Client: The target is a DUF3052 family protein, possibly just one domain of it: MTVARKMQIPDASTVVVLGAPADVDLEISGDCVVVSDPADAAQARAVVSFLVRAADLDDVAGPAISAAREDRLAWIAYPKARQLGTDLNRDVLAGLVEIRGARPVRSVSINGVWSALRFRPL

The starting binder is a nanobody, numbered sequentially along its chain: QVQLVESGGGLVQAGGSLRLSCAASGFTVSDYNMYWYRQAPGKEREWVAAIFSSGGDIRYADSVKGRFTISRDNAKNTVYLQMNSLKPEDTAVYYCNVWINRDDGLIEHYWGQGTQVTVSA

Modelled complex:
């Protein structure tokens, strides 16, 4: 199963991917429109934000949190333990986003470095 | 089976105090982030306080900072919300909440039935 399928990203849709490292491949279907401009996130079917530090949450993952609160497909990816100097883990990320009005509903592994949480409205 | 049971609500005059309890069963409270929410009549449910599993980090909504204190007692498997200097605006049904990650990656959310807090002028 591809990463995109695990993340429930539909075919033939607009996907905003924010902050992804160059070496991460989400395996998104070729019939999707994949863009990296946060200005496009308000209209996207799916938003995926890559976040390393809790301090960057609002800037990097704000569009994903907004999408989650509007019940659009929203994922926030974070590094696994001890990777990339992160101060995040699953529970810290979920807690920080939940107090911003979106609840975690699913977790997936992207690769050996990254995990992701899906969020929906409270 | 996961259950959350809130208690300790009641009628209190402005400036008074109440202590809410959330008795948990089916999981260990120190292993999960635990939350208090409230819902006033005609309003959306709003977050009040959180105690995180990792490191015991604690967060409060701005409207309750300095007046409310979240804590937990692991021996009783219970989370508390101490509410001081209560205002009429604190009138609401208070809920505790936990989410639990399943082995298959699904996340399940559990809510208690709520306890009513009424603050008279």
């Amino acid at each position: 199963m591809t990463v995109a399928r695990k993340m429930q990203i539909p075919d033939a849709s607009t996907v905003v991917v924010l902050g992804a490292p160059a070496d991460v491949d989400l395996e998104i279907s070729g019939d999707c429109v994949v863009v990296s401009d946060p200005a496009d996130a308000a209209q996207a079917r799916a938003v995926v934000s890559f976040l390393v530090r809790a301090a960057d949450l609002d800037d990097v993952a704000g569009p994903a949190i907004s999408a989650a609160r509007e019940d659009r497909l929203a994922w926030i990816a974070y590094p696994k333990a001890r990777q990339l100097g992160t101060d995040l883990n699953r529970d810290v990320l979920a807690g920080l986003v939940e107090i911003r009005g979106a609840r975690p509903v699913r977790s997936v592994s992207i690769n050996g470095v990254w995990s992701a949480l899906r969020f929906r409205p409270l | 089976q996961v259950q959350l049971v809130e208690s300790g609500g009641g009628l209190v005059q402005a400036g008074g105090s109440l202590r809410l309890s959330c008795a948990a069963s089916g999981f260990t409270v120190s292993d999960y982030n635990m939350y208090w929410y409230r819902q006033a009549p005609g309003k959306e449910r709003e977050w009040v306080a959180a105690i995180f599993s990792s490191g015991g980090d604690i967060r409060y909504a701005d409207s309750v900072k300095g007046r409310f204190t979240i804590s937990r007692d692991n021996a009783k498997n219970t989370v508390y919300l101490q509410m001081n200097s209560l205002k009429p605006e604190d009138t609401a049904v208070y809920y505790c909440n936990v989410w639990i990650n399943r082995d298959d990656g699904l996340i399940e959310h559990y809510w208690g039935q709520g306890t009513q807090v009424t603050v008279s002028a």

Where does it sit?

Consultant: Against the target's helix around R90 to I99 and its strand from R103 to S107. All structures and binding effects here are computed, and none is measured.

Client: In the binder, D31 in CDR1 grazes target D91, and S53 in CDR2 hydrogen-bonds to it. Does binding survive D31G with S53M?

Consultant: No, predicted binding weakens sharply, and no reliable pose emerges. Methionine cannot replace serine's hydroxyl bond, which may matter, though glycine could also contribute.

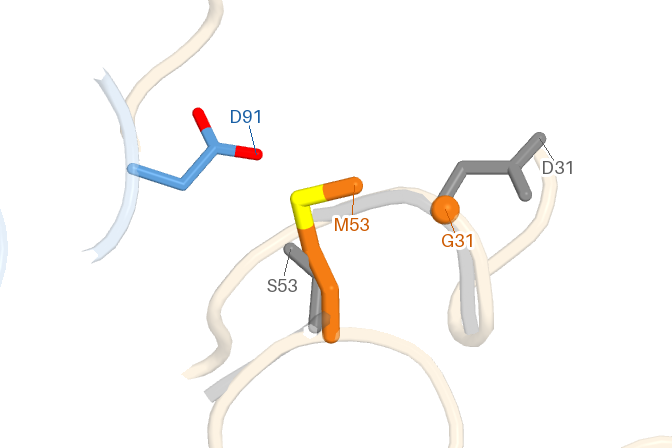
S53M and D31G near target D91, overlaid on the earlier pose, with old side chains gray, new ones orange and target residues blue. These views use one predicted model apiece and draw its polar contacts as dashes; the discussion ignores those that don't recur across predictions.

Client: Binder Y35 in CDR1 touches target G95 and hydrogen-bonds to E98, while I107 in CDR3 lies against target P104, V105 and R106. Would you expect Y35L with I107V to help?

Consultant: No, it should hinder engagement, and the pose is uncertain. Losing a hydroxyl and shrinking a packing side chain are both plausible causes.

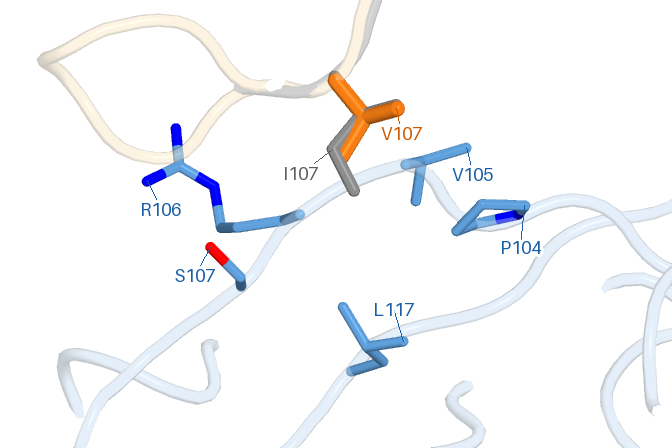
I107V beside target P104 to S107 and L117.

Client: Binder I107 also pairs its backbone with target V105. Does I107F alone weaken or strengthen binding?

Consultant: It greatly strengthens predicted binding, giving the best design so far. Phenylalanine keeps those contacts and reaches target L117, probably filling a hydrophobic patch more fully. Binder N101 also gains a hydrogen bond to target R90, though W99 and H109 lose some packing.

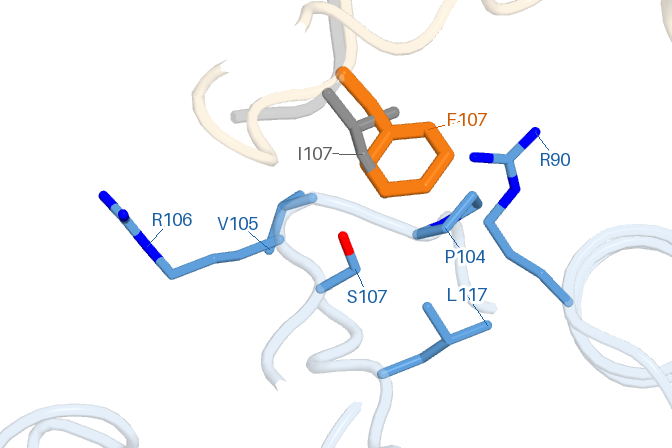
I107F among target R90, P104 to S107 and L117.

Client: In CDR3, L106 rests on target R106, while H109 touches target R103 and bonds to the P104 backbone. Would adding L106E and H109P give a firmer hold?

Consultant: No, the predicted hold is less firm. Glutamate forms a salt bridge with target R106, but proline makes no lasting contact, and binder F52 loses target V92. The new charge pair may not repay those losses.

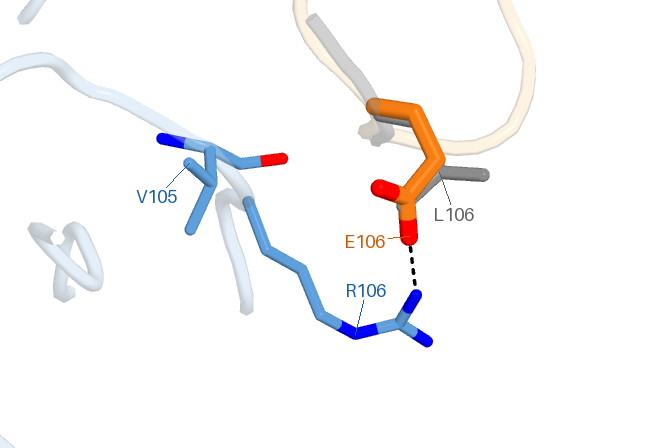
L106E beside target V105 and R106.

Client: N101 in CDR3 hydrogen-bonds to target R90, and binder L106 leans on target R106. How do you rate N101L with L106I?

Consultant: Beneficial in the prediction, so both join I107F in the best design so far. L101 packs against target R90 and S107, while I106 only brushes target V105 and R106. Nonpolar packing may outweigh the lost bond, but neither edit is isolated.

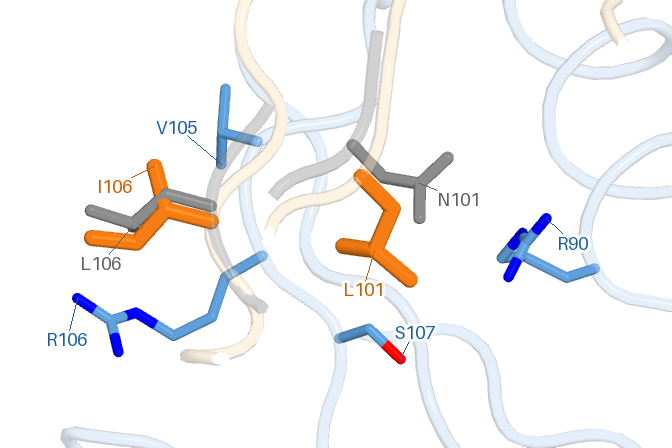
N101L and L106I near target R90 and V105 to S107.

Client: Binder Y35 bonds to target E98, and G105 in CDR3 pairs backbones with target S107. Does binding come through Y35R with G105Y intact?

Consultant: No, predicted binding falls steeply. Yet arginine makes a salt bridge with E98, the backbone pairing persists, and binder S54 gains a bond to target N89. Binder W99 loses its bond to E98, but the contacts hardly explain so large a drop.

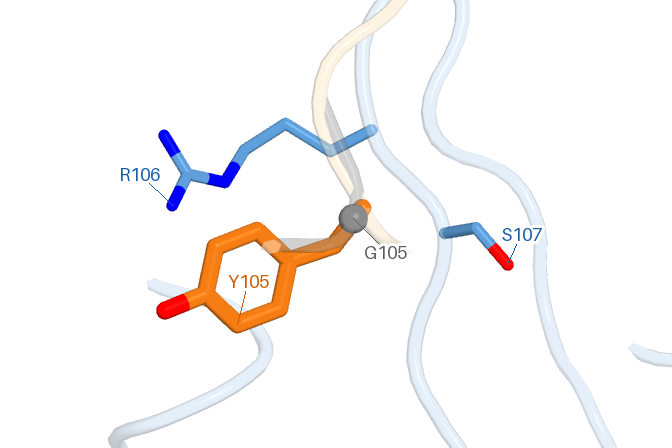
G105Y beside target R106 and S107.

Client: In CDR2, F52 covers target V92, G95 and L96, and R59 rests on target I99. Should F52Y with R59I help engagement?

Consultant: No, it should hinder it badly. Both new side chains barely reach the target, binder N33 loses target D91, and binder Y37 loses its bond to E98. An added hydroxyl on a nonpolar patch, or the shorter isoleucine, may unseat the helix.

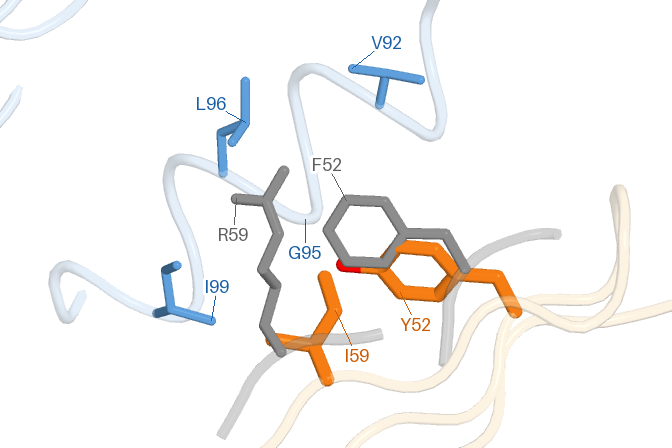
F52Y and R59I facing target V92, G95, L96 and I99.

Client: Binder G105 pairs with target S107, and F107 contacts target R90, P104 to S107 and L117. Which way do G105R and F107L move binding?

Consultant: Toward much weaker predicted binding, without a trustworthy pose. Leucine offers less surface, and the loop may need glycine's small size or flexibility.

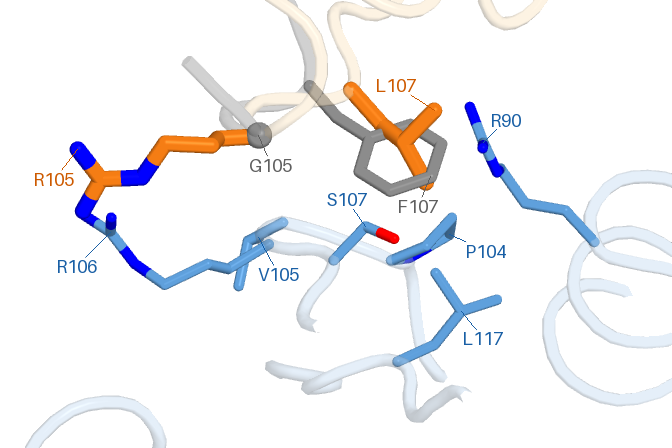
F107L and G105R near target R90, P104 to S107 and L117.

Client: N33 in CDR1 bonds to the backbone of target D91, and binder I106 skims target V105 and R106. Would N33H with I106L hold more firmly?

Consultant: No, far less firmly by prediction, and the pose is unresolved. Leucine at 106 is tolerated in earlier designs, so suspicion falls on the bulkier histidine, without proof.

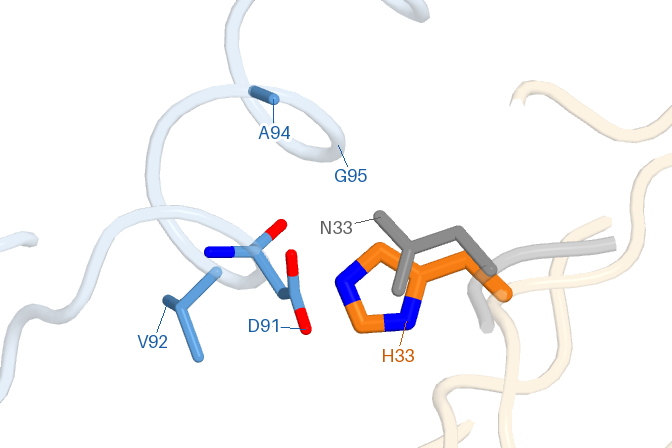
N33H beside target D91, V92, A94 and G95.

Client: Binder S53 bonds to target D91, and F107 spans the strand and L117. What is your verdict on S53P with F107S?

Consultant: Most likely very harmful to predicted binding, with no dependable pose. Proline removes a hydrogen-bond donor and serine removes the ring, so both contacts may suffer.

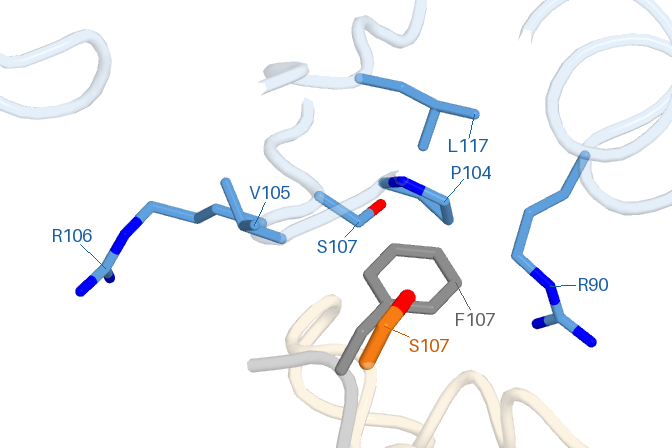
F107S overlaid on the earlier pose, with target R90, P104 to S107 and L117.

Client: Binder F52 lies on the target's helix and F107 on its strand. Does binding survive F52R with F107W?

Consultant: No, it is predicted to weaken greatly, and the binder cannot be placed with confidence. Charge may suit the helix patch poorly, or tryptophan may be too large.

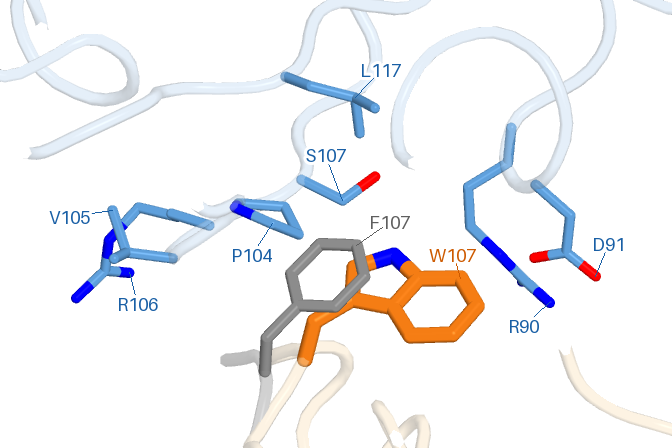
F107W among target R90, D91, P104 to S107 and L117.

Client: W99 in CDR3 bonds to target E98 and touches P104. Would you expect W99Y to help?

Consultant: No, predicted engagement seems unaffected, so it is not kept. Tyrosine touches target A94, E98 and P104 and bonds to the G95 backbone, while binder Y35 loses its bond to E98. Gains and losses may cancel.

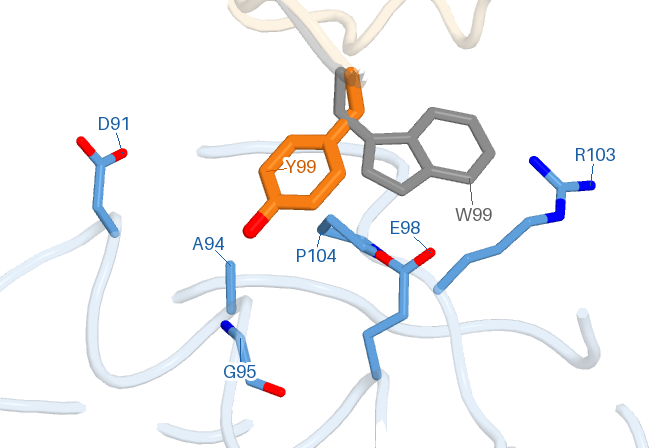
W99Y among target D91, A94, G95, E98, R103 and P104.

Client: I58 in CDR2 has no lasting target contact, and binder H109 now only grazes target R103. Do I58K and H109P weaken or strengthen binding?

Consultant: Neither; predicted binding is steady, and the pair is set aside. Neither new residue holds the target, so little seems at stake.

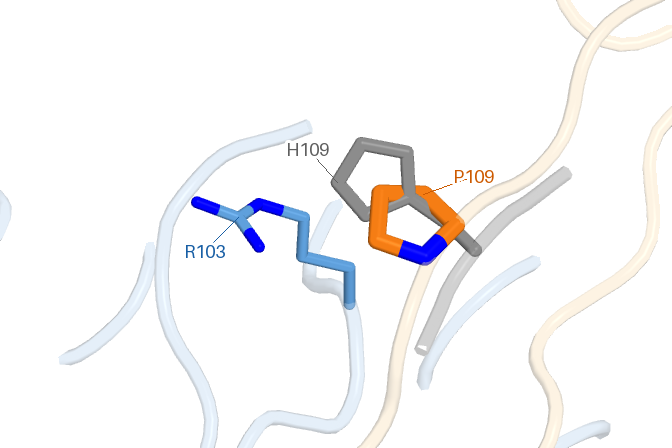
H109P near target R103.

Client: Would H109P alone, replacing that light touch on target R103, make the hold firmer?

Consultant: No, the modelled hold is about as firm as before, so the best design so far stands. Proline makes no stable contact, while binder S53 adds packing against target D91. Histidine seems dispensable in this design.

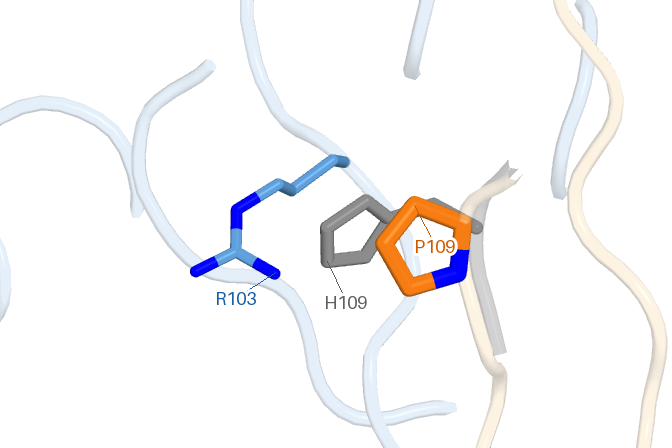
H109P on its own beside target R103.

Client: With binder W99 still on target E98 and P104, and H109 near target R103, how do you rate W99Y and H109P together?

Consultant: Beneficial, the prediction says, and this variant becomes the best design so far. Y99 bonds to target E98 and packs against E98, R103 and P104, though binder Y35 loses its E98 bond. Proline stays off the target. Neither edit helps alone, so perhaps proline shapes the loop or frees room for tyrosine.

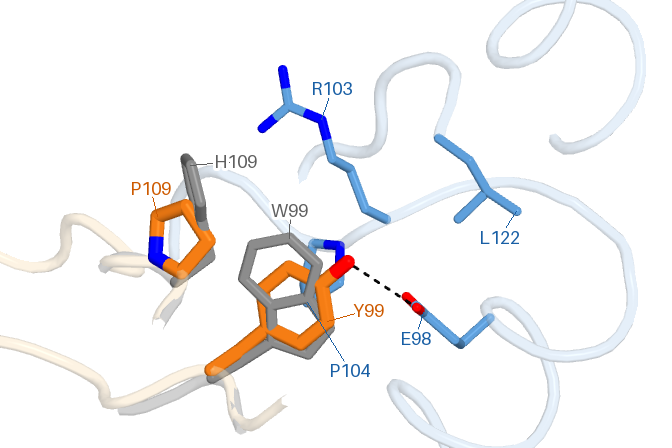
W99Y and H109P near target E98, R103, P104 and L122.

Client: Binder Y99 holds those three residues, and F107 reaches from target R90 to L117. Does binding withstand Y99I with F107L?

Consultant: No, predicted binding weakens. I99 keeps only target P104, L107 loses target R90 and L117, and binder L101 loses target S107. The smaller side chains probably leave the surface underfilled.

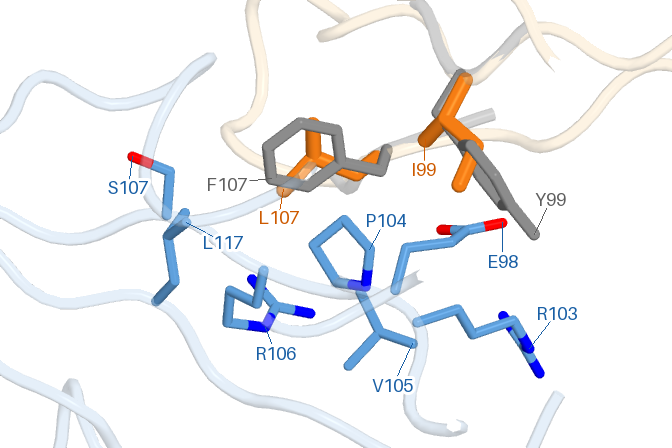
F107L and Y99I near target E98, R103 to S107 and L117.

Client: Which design is best overall?

Consultant: The one carrying W99Y, N101L, L106I, I107F and H109P. Its predicted binding is far better than the start's, with a confidently modelled interface: QVQLVESGGGLVQAGGSLRLSCAASGFTVSDYNMYWYRQAPGKEREWVAAIFSSGGDIRYADSVKGRFTISRDNAKNTVYLQMNSLKPEDTAVYYCNVYILRDDGIFEPYWGQGTQVTVSA

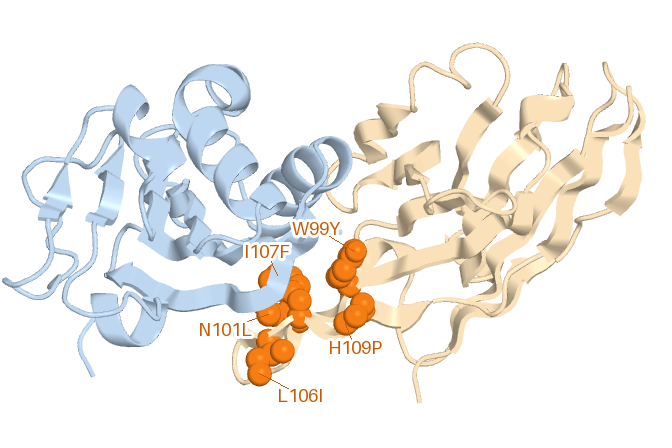
The final complex, with the target pale blue, the binder pale orange and changed side chains as orange spheres.

Client: What does this target want from a binder?

Consultant: Along its strand, the predictions favor backbone pairing through binder G105 and F107, with phenylalanine reaching target L117, the clearest single gain. They also favor L101 against target R90, in company with I106, and Y99 bridging target E98 and P104 when paired with P109.

Along the helix, they favor keeping the binder's small polar N33 and S53 at target D91, tyrosines 35 and 37 at E98, and nonpolar F52 over G95 and L96, with W47 and R59 against target I99.

They discourage replacing binder F107, enlarging G105, disturbing those helix contacts, or counting on a new salt bridge to pay its way. These cautions come from paired edits, so individual blame remains uncertain.